# Minibinder design against primosomal replication protein N

Target, primosomal replication protein N from Pasteurellaceae: MKNLTALIEQLQAKVQQLTLQFAAFSDKKIYAKFDRTLFSEDFESGQFYFDQIQHTLAQIAGLKETEIPQIQFFSEKLLAQCTALSDAINQNNGRKTAPTPKIPSQREKIKHELNQLPPRERLVRYYEALQALNEKINELEDKRDTAHNEQQKAGYQHQIDITLPRRKRCLEAIEVLEEYLSFKEN

Starting binder, 64 residues: SYSAAEITLMIKYMILYMLGASKREIERLKREMRRVLRRDFPDASEEEREEKLKEYLKDALSGQ

Predicted starting complex, target first:
Amino acid sequence: MKNLTALIEQLQAKVQQLTLQFAAFSDKKIYAKFDRTLFSEDFESGQFYFDQIQHTLAQIAGLKETEIPQIQFFSEKLLAQCTALSDAINQNNGRKTAPTPKIPSQREKIKHELNQLPPRERLVRYYEALQALNEKINELEDKRDTAHNEQQKAGYQHQIDITLPRRKRCLEAIEVLEEYLSFKEN
Amino acid sequence: SYSAAEITLMIKYMILYMLGASKREIERLKREMRRVLRRDFPDASEEEREEKLKEYLKDALSGQ
Repeated sequence: MKNLTALIEQLQAKVQQLTLQFAAFSDKKIYAKFDRTLFSEDFESGQFYFDQIQHTLAQIAGLKETEIPQIQFFSEKLLAQCTALSDAINQNNGRKTAPTPKIPSQREKIKHELNQLPPRERLVRYYEALQALNEKINELEDKRDTAHNEQQKAGYQHQIDITLPRRKRCLEAIEVLEEYLSFKEN
Repeated sequence: SYSAAEITLMIKYMILYMLGASKREIERLKREMRRVLRRDFPDASEEEREEKLKEYLKDALSGQ
């Protein structure tokens, strides 16, 4: 174990730096559900969650250097709290367009092949994709709404959340292509 | 200044360092950092991203 007191002070400073990144959310409700092992309540203010993170830091600071299992437990909790809150704030603050992952090349191949089609045929394909995405989202919402426990609901909600950006991109592609065809044909 | 994702990775490094994590665990974290750097700074060169990774580790332990 390194010098615990000095390391805790450094950790406290870095956690404060993190919460300063989210200062605008201090008095705003965070619309997220959390594991109860991490936070005691859902749908509370950012300040409520900052306070619980600081409480976990205080628990670490109150431990002796010989209490290694307890130090490990609360340190892992602290990290999970910081990660979960950061993820929740990013989801609630609206999505930024993330870089496309390099691993799923299959989607890139399909997009390339679609771009080689004539514009009107491409538009038909986009409408078909939009219909399929709408049907998928409706089905997932029905499953979420009828699920019997929070873990199942969260699973379906996650699938909805990853599908919505795909629908948005499809709608944007349709809008661009319709605008192009309107200009070119008129 | 650092994004929340960058600060969270530095916090993870600080916790692993505090707990005396193995070299294997530290290298696993560095791979995670590199993945996030490629995601968040895709236009940077690999050399530039490696310099930023070194900066994270230095800042995490500098005690500022």

The site is a mostly helical surface formed by the target's N-terminal stretch, Lys2 to Phe22, and a second segment beginning around Ile71. The binder lays its first helix across a nonpolar strip (target Leu7, Leu11, Val15, Leu18 and Leu79) bordered by polar side chains. All structures and outcomes here are computer predictions, not measurements. Each round modifies the reference, meaning the best design so far.

Round 1. I15A/L19I has a strongly negative predicted effect. In the reference, binder Ile15 rests on target Leu11, Ser75 and Leu79, and binder Leu19 on Ile71 and Gln72. The variant cannot be placed reliably. Lost nonpolar bulk at 15 or altered branching at 19 could be responsible.

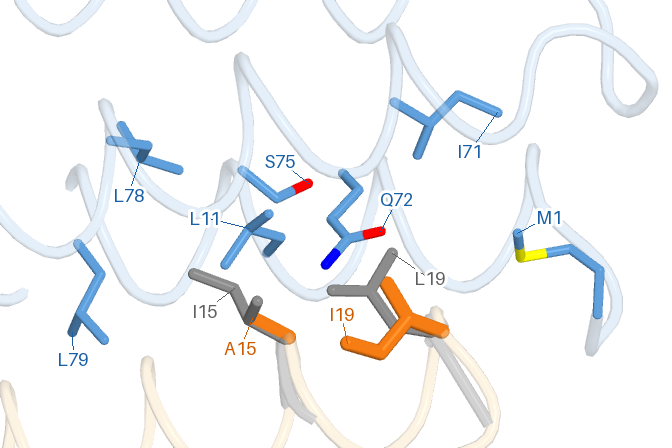
I15A/L19I laid onto the reference pose near target Leu11, Ile71, Gln72, Ser75 and Leu79, with old side chains gray, new ones orange and target residues blue. Dashes in these pictures mark polar contacts in a single prediction; some don't hold up in repeat predictions, and the text doesn't count them.

Round 2. L19Y ranks far worse. The tyrosine, late in the binder's first helix, still meets target Gln72 but loses leucine's contact with Ile71. Binder Ile11 gains target Leu11, yet this does not compensate. The long, polar-tipped ring may fit this spot poorly.

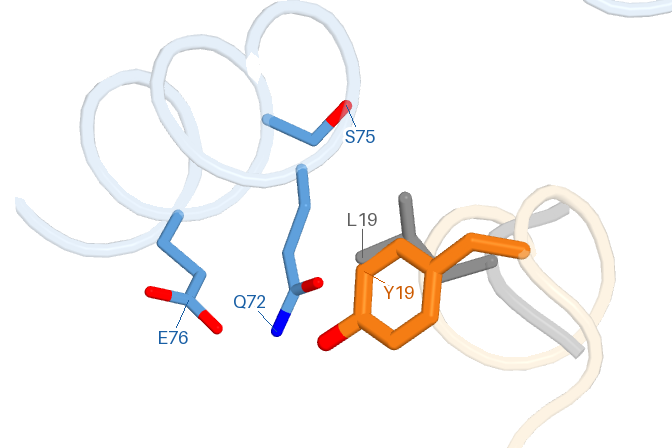
L19Y beside target Gln72, Ser75 and Glu76, with the old binder laid onto the new pose.

Round 3. With T8I the modelled interaction gets stronger. Binder Thr8 only grazes target Leu18, Leu79, Thr83 and Ser86, whereas isoleucine settles against Leu18 and Cys82, probably filling a nonpolar gap. Binder Ile11 meanwhile trades target Leu18 for Leu11. This design becomes the reference.

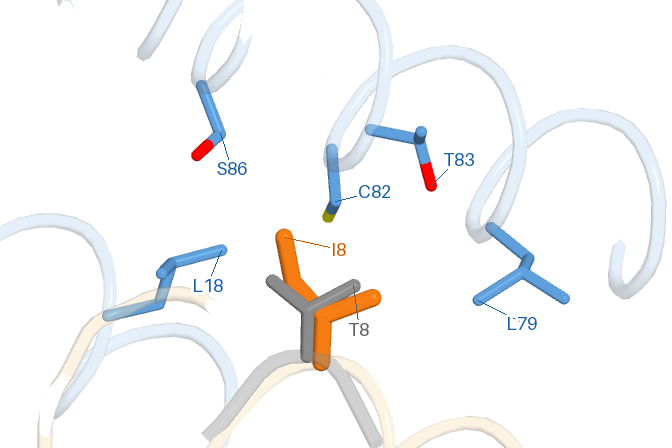
T8I among target Leu18, Leu79, Cys82, Thr83 and Ser86.

Round 4. Y17A is expected to hurt. Binder Tyr17 lies against target Leu7, and alanine makes no lasting contact. In this reference, the ring may provide useful cover for the leucine. Tyr17 stays.

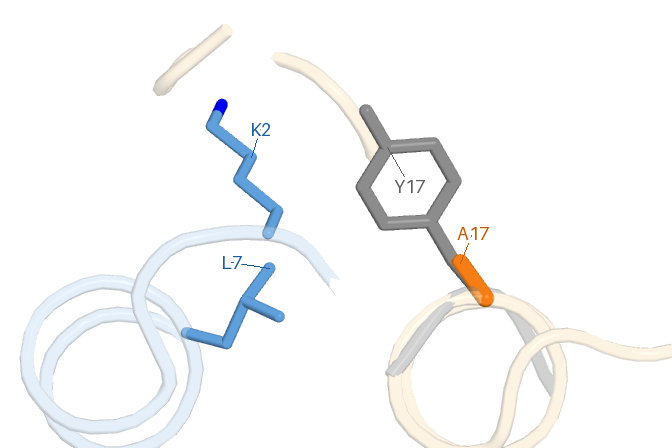
Y17A near target Lys2 and Leu7.

Round 5. K12L/Y17V is predicted to be tolerated, with no gain. The binder adopts a different pose: its Leu12 meets target Gln10, Leu11 and Lys14, where Lys12 lay on Leu79, and Val17 loses target Leu7. The rearrangement obscures what either change does alone, and neither is kept.

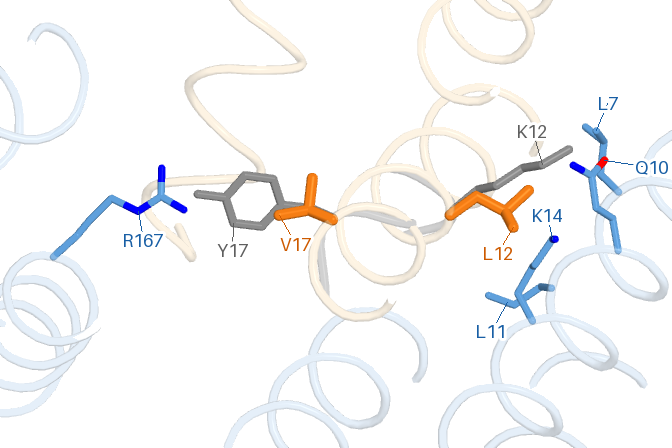
K12L/Y17V with target Leu7, Gln10, Leu11, Lys14 and Arg167, the old binder laid onto the new pose.

Round 6. I11V/M14F is predicted to be very damaging. Binder Ile11 and Met14 sit mid-helix, together covering target Gln10, Leu11, Lys14 and Val15, and the variant has no dependable pose. Valine may leave a gap, or the rigid phenyl ring may not fit where flexible methionine does.

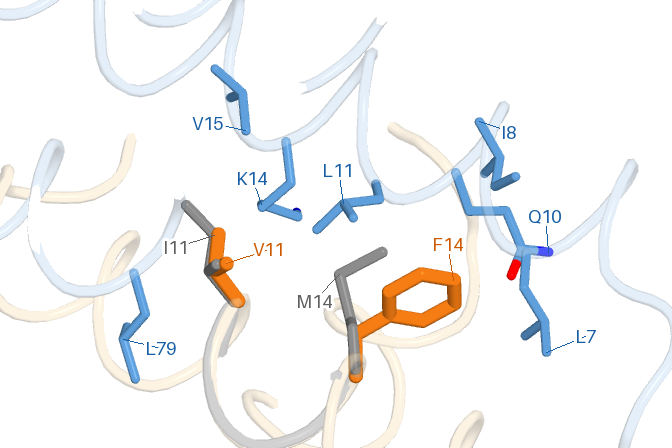
I11V/M14F laid onto the reference pose near target Gln10, Leu11, Lys14 and Val15.

Round 7. For M14Q/Y56R the predicted effect is positive. Binder Gln14 keeps methionine's contacts with target Gln10, Leu11 and Lys14, and adds a hydrogen bond to the Gln10 backbone. Binder Met10 also gains target Lys14, and Met18 gains Ile71. Position 56, in the third helix, has no stable target contact before or after. An amide plausibly suits the site's polar border, but the two changes are not tested separately. Both enter the reference.

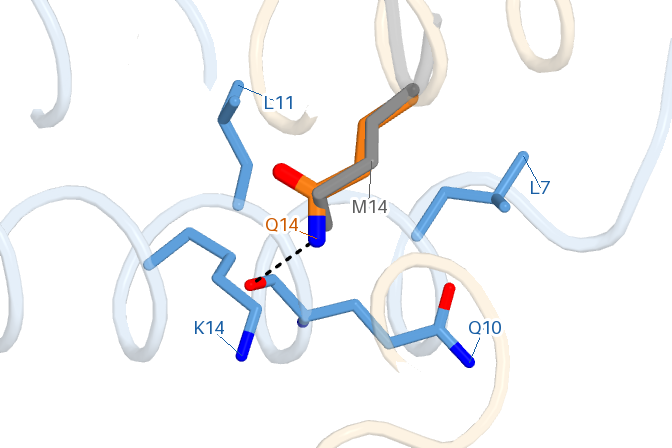
M14Q beside target Leu7, Gln10, Leu11 and Lys14.

Round 8. M18V ranks about level with the reference. Binder Met18 reaches target Leu4, Leu7 and Ile71, while valine keeps only Leu7. Binder Ile11 also loses target Leu11 and Val15, and binder Gln14 loses Lys14. Methionine's long reach seems dispensable, but the change is not adopted.

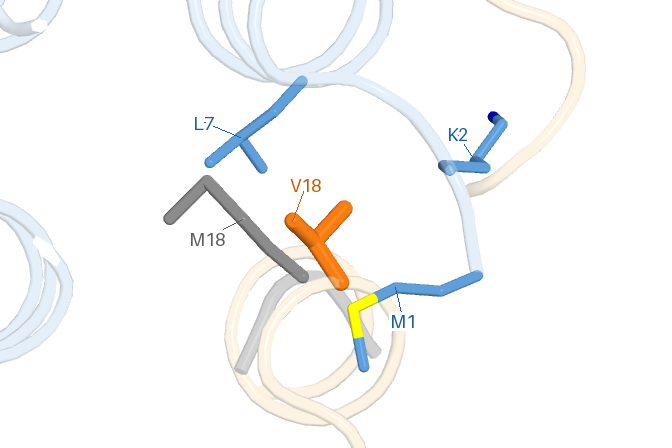
M18V near target Met1, Lys2 and Leu7, with the old binder laid onto the new pose.

Round 9. A60D makes the modelled interaction weaker. Ala60, in the binder's third helix, brushes target Gln10 and Lys14, but aspartate forms no steady contact, even with the lysine. Despite some new packing elsewhere, binder Ile8 loses target Cys82, Ile11 loses Leu11, and Gln14 loses its hydrogen bond. The cost may therefore be indirect, through the seating of the first helix.

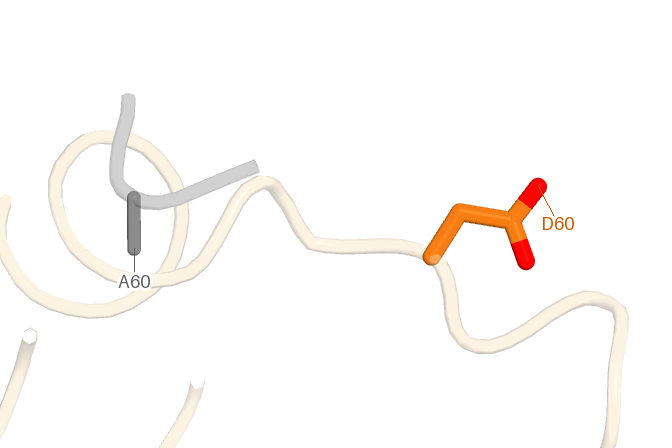
A60D, with the old binder laid onto the new pose and no target residue close enough to draw.

Round 10. M18A is predicted to be advantageous. Binder Ala18 gives up target Leu4 and Ile71, keeps Leu7, and forms a backbone-to-backbone hydrogen bond with Lys2. Binder Gln64 gains a backbone hydrogen bond to target Gln17. Ile11 and Gln14 shed the same contacts as with Val18, so the new bonds are the likelier source of the gain. A very small side chain may let the main chains approach each other. The reference now carries Ala18.

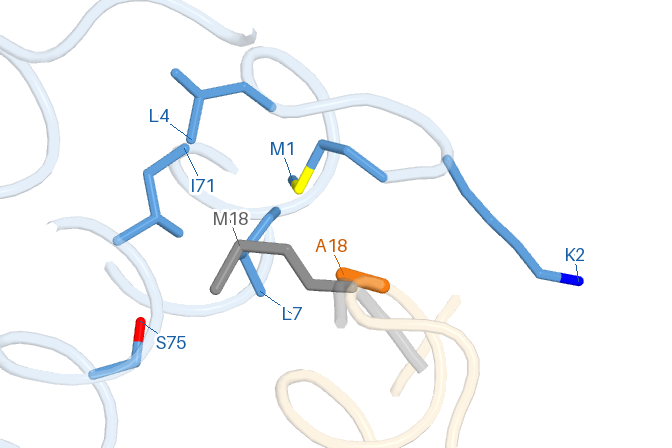
M18A among target Met1, Lys2, Leu4, Leu7, Ile71 and Ser75.

Round 11. The predicted effect of Y17D/F41H is neutral. Binder Tyr17 now leans on target Lys2, and aspartate replaces that contact with a salt bridge, while binder Gln64 loses its bond to target Gln17. Loop position 41 does not engage the target with either side chain. An exposed ion pair may be worth little, and the reference stands.

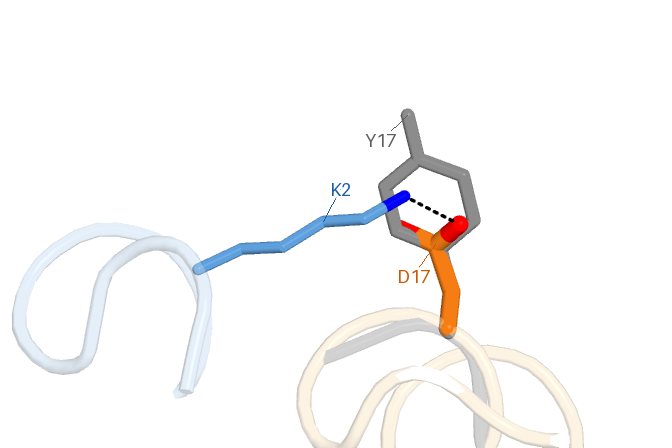
Y17D beside target Lys2.

Round 12. Y17H leaves the ranking essentially unchanged. The smaller ring only skims target Lys2, and the bond from binder Gln64 is again lost. Neither contact appears essential. Tyrosine is retained.

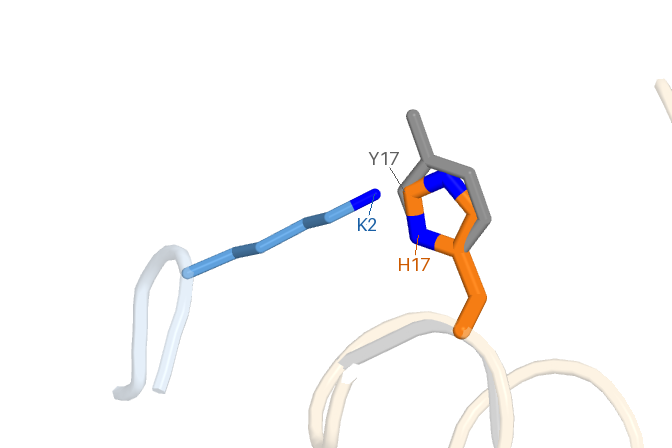
Y17H beside target Lys2.

Round 13. With I15P the modelled interaction gets much weaker. Binder Ile15 contacts target Leu11 and Ser75, whereas proline meets Leu7 and Ser75. Binder Tyr17 and Ala18 both lose hold of target Lys2. Proline lacks the amide hydrogen needed for helical hydrogen bonding, so it may distort this end of the helix as well as uncover Leu11.

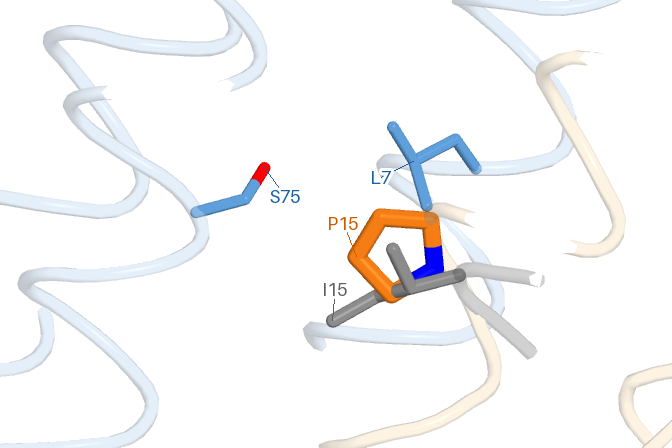
I15P near target Leu7 and Ser75, with the old binder laid onto the new pose.

Round 14. I11D/K12F is expected to hurt badly. Binder Ile11 lies along target Lys14 and binder Lys12 against Leu79, but the variant yields no trustworthy pose. Aspartate could in principle pair with the lysine, yet it also brings charge close to the nonpolar strip. The bulky ring at 12 may be equally responsible.

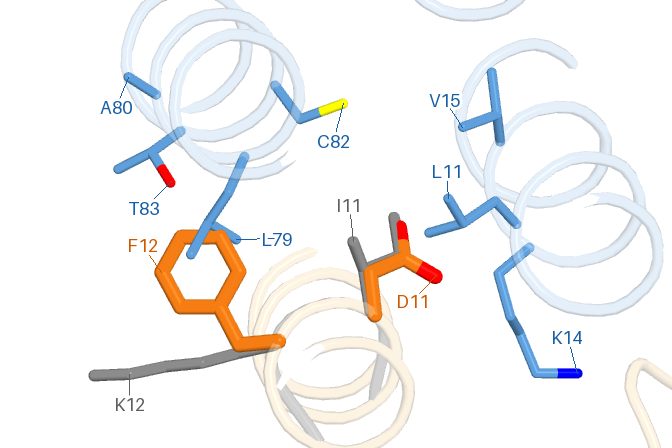
I11D/K12F laid onto the reference pose near target Leu11, Lys14, Val15 and Leu79.

Round 15. S3L has a large negative predicted effect. Binder Ser3, just before the first helix, lightly touches target Gln21, and leucine finds no steady partner. The pose shifts, and binder Asp59 loses its salt bridge with target Lys14. Serine often caps the start of a helix, a role leucine cannot fill, though the contacts alone do not establish this cause.

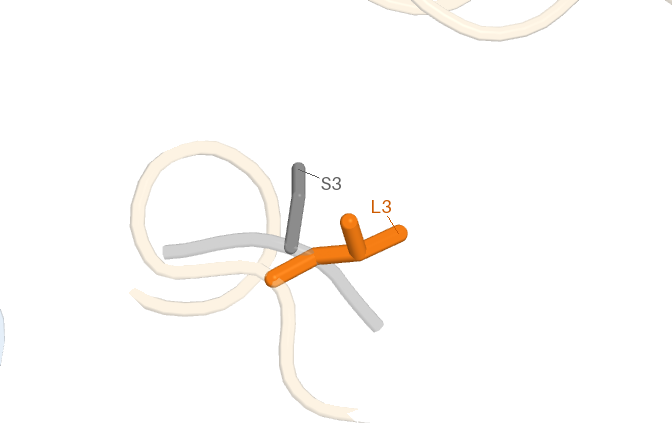
S3L, with the old binder laid onto the new pose and no target residue within drawing range.

Round 16. K12W/I15M ranks far below the reference. Binder Lys12 on target Leu79, and binder Ile15 on Leu11 and Ser75, give way to a complex too uncertain to interpret. Tryptophan may crowd the interface, or methionine may fit less snugly than isoleucine.

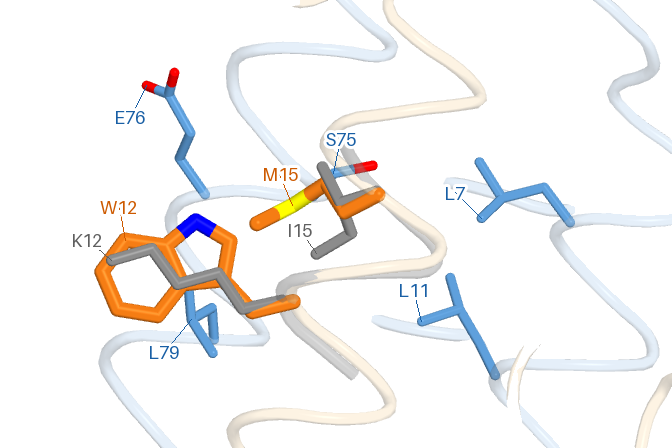
K12W/I15M laid onto the reference pose near target Leu7, Leu11, Ser75, Glu76 and Leu79.

Round 17. Y17R is predicted to be tolerated, without benefit. Arginine drops tyrosine's contact with target Lys2 and makes no other that persists. With Ala18 in place, binder position 17 seems to contribute little through its side chain. The reference is unchanged.

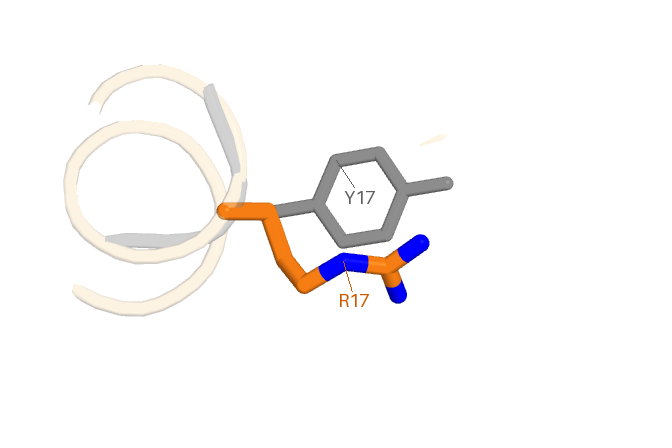
Y17R, with the old binder laid onto the new pose and no target residue near enough to show.

Round 18. A18I ranks worse. Binder Ile18 still touches target Leu7 but loses alanine's backbone bond with Lys2, although binder Tyr17 picks up a backbone hydrogen bond to that residue. Ile11 and Gln14 regain some packing, while Gln14 loses packing on target Gln10, Ile15 loses Leu11, and Gln64 loses its bond. Together with the methionine and valine results, this suggests that extra bulk here prevents the closest fit.

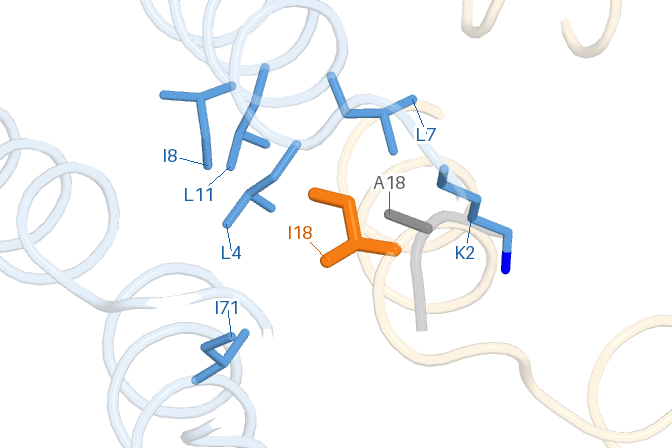
A18I near target Lys2, Leu4, Leu7, Leu11 and Ile71, with the old binder laid onto the new pose.

The best design carries T8I/M14Q/M18A/Y56R. It ranks far better than the start, and its interface is predicted with confidence.

Final binder: SYSAAEIILMIKYQILYALGASKREIERLKREMRRVLRRDFPDASEEEREEKLKERLKDALSGQ

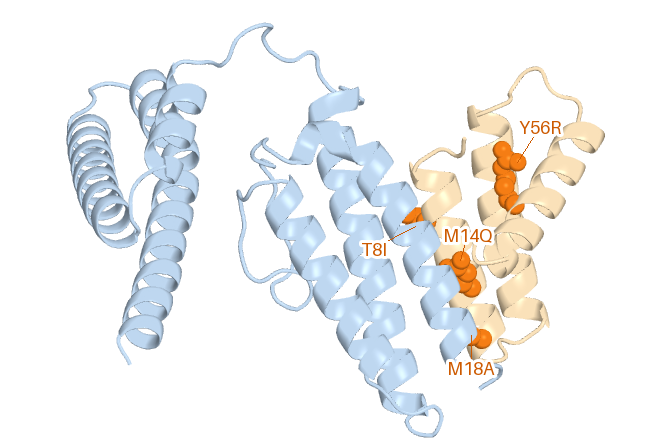
The final complex, with the target pale blue, the binder pale orange and side chains that differ from the start as orange spheres.

The predictions favor an intact first helix with medium-sized aliphatic side chains facing the target: Ile8 against Leu18 and Cys82, Ile15 against Leu11 and Ser75, and Leu19 against Gln72. Binder Ile7 and Ile11 lie along target Lys14, and binder Lys12 rests on Leu79, although 7 is never varied and 11 and 12 change only in pairs. At 18 the preference is for alanine, whose backbone bonds to target Lys2. Gln14 offers a hydrogen bond to the Gln10 backbone, but shares its predicted gain with Arg56.

Around the edges, the binder's N-terminus hydrogen-bonds to target Gln21, its C-terminal region to Gln10 and Gln17, and its Asp59 pairs with Lys14. Position 17 accepts varied polar side chains alongside Ala18, though alanine at 17 ranks worse in an earlier reference. The predictions argue against proline at 15, tyrosine at 19, leucine at 3, aspartate at 60 and added bulk at 18. With less certainty, they also discourage charge at 11 and large rings at 12 or 14.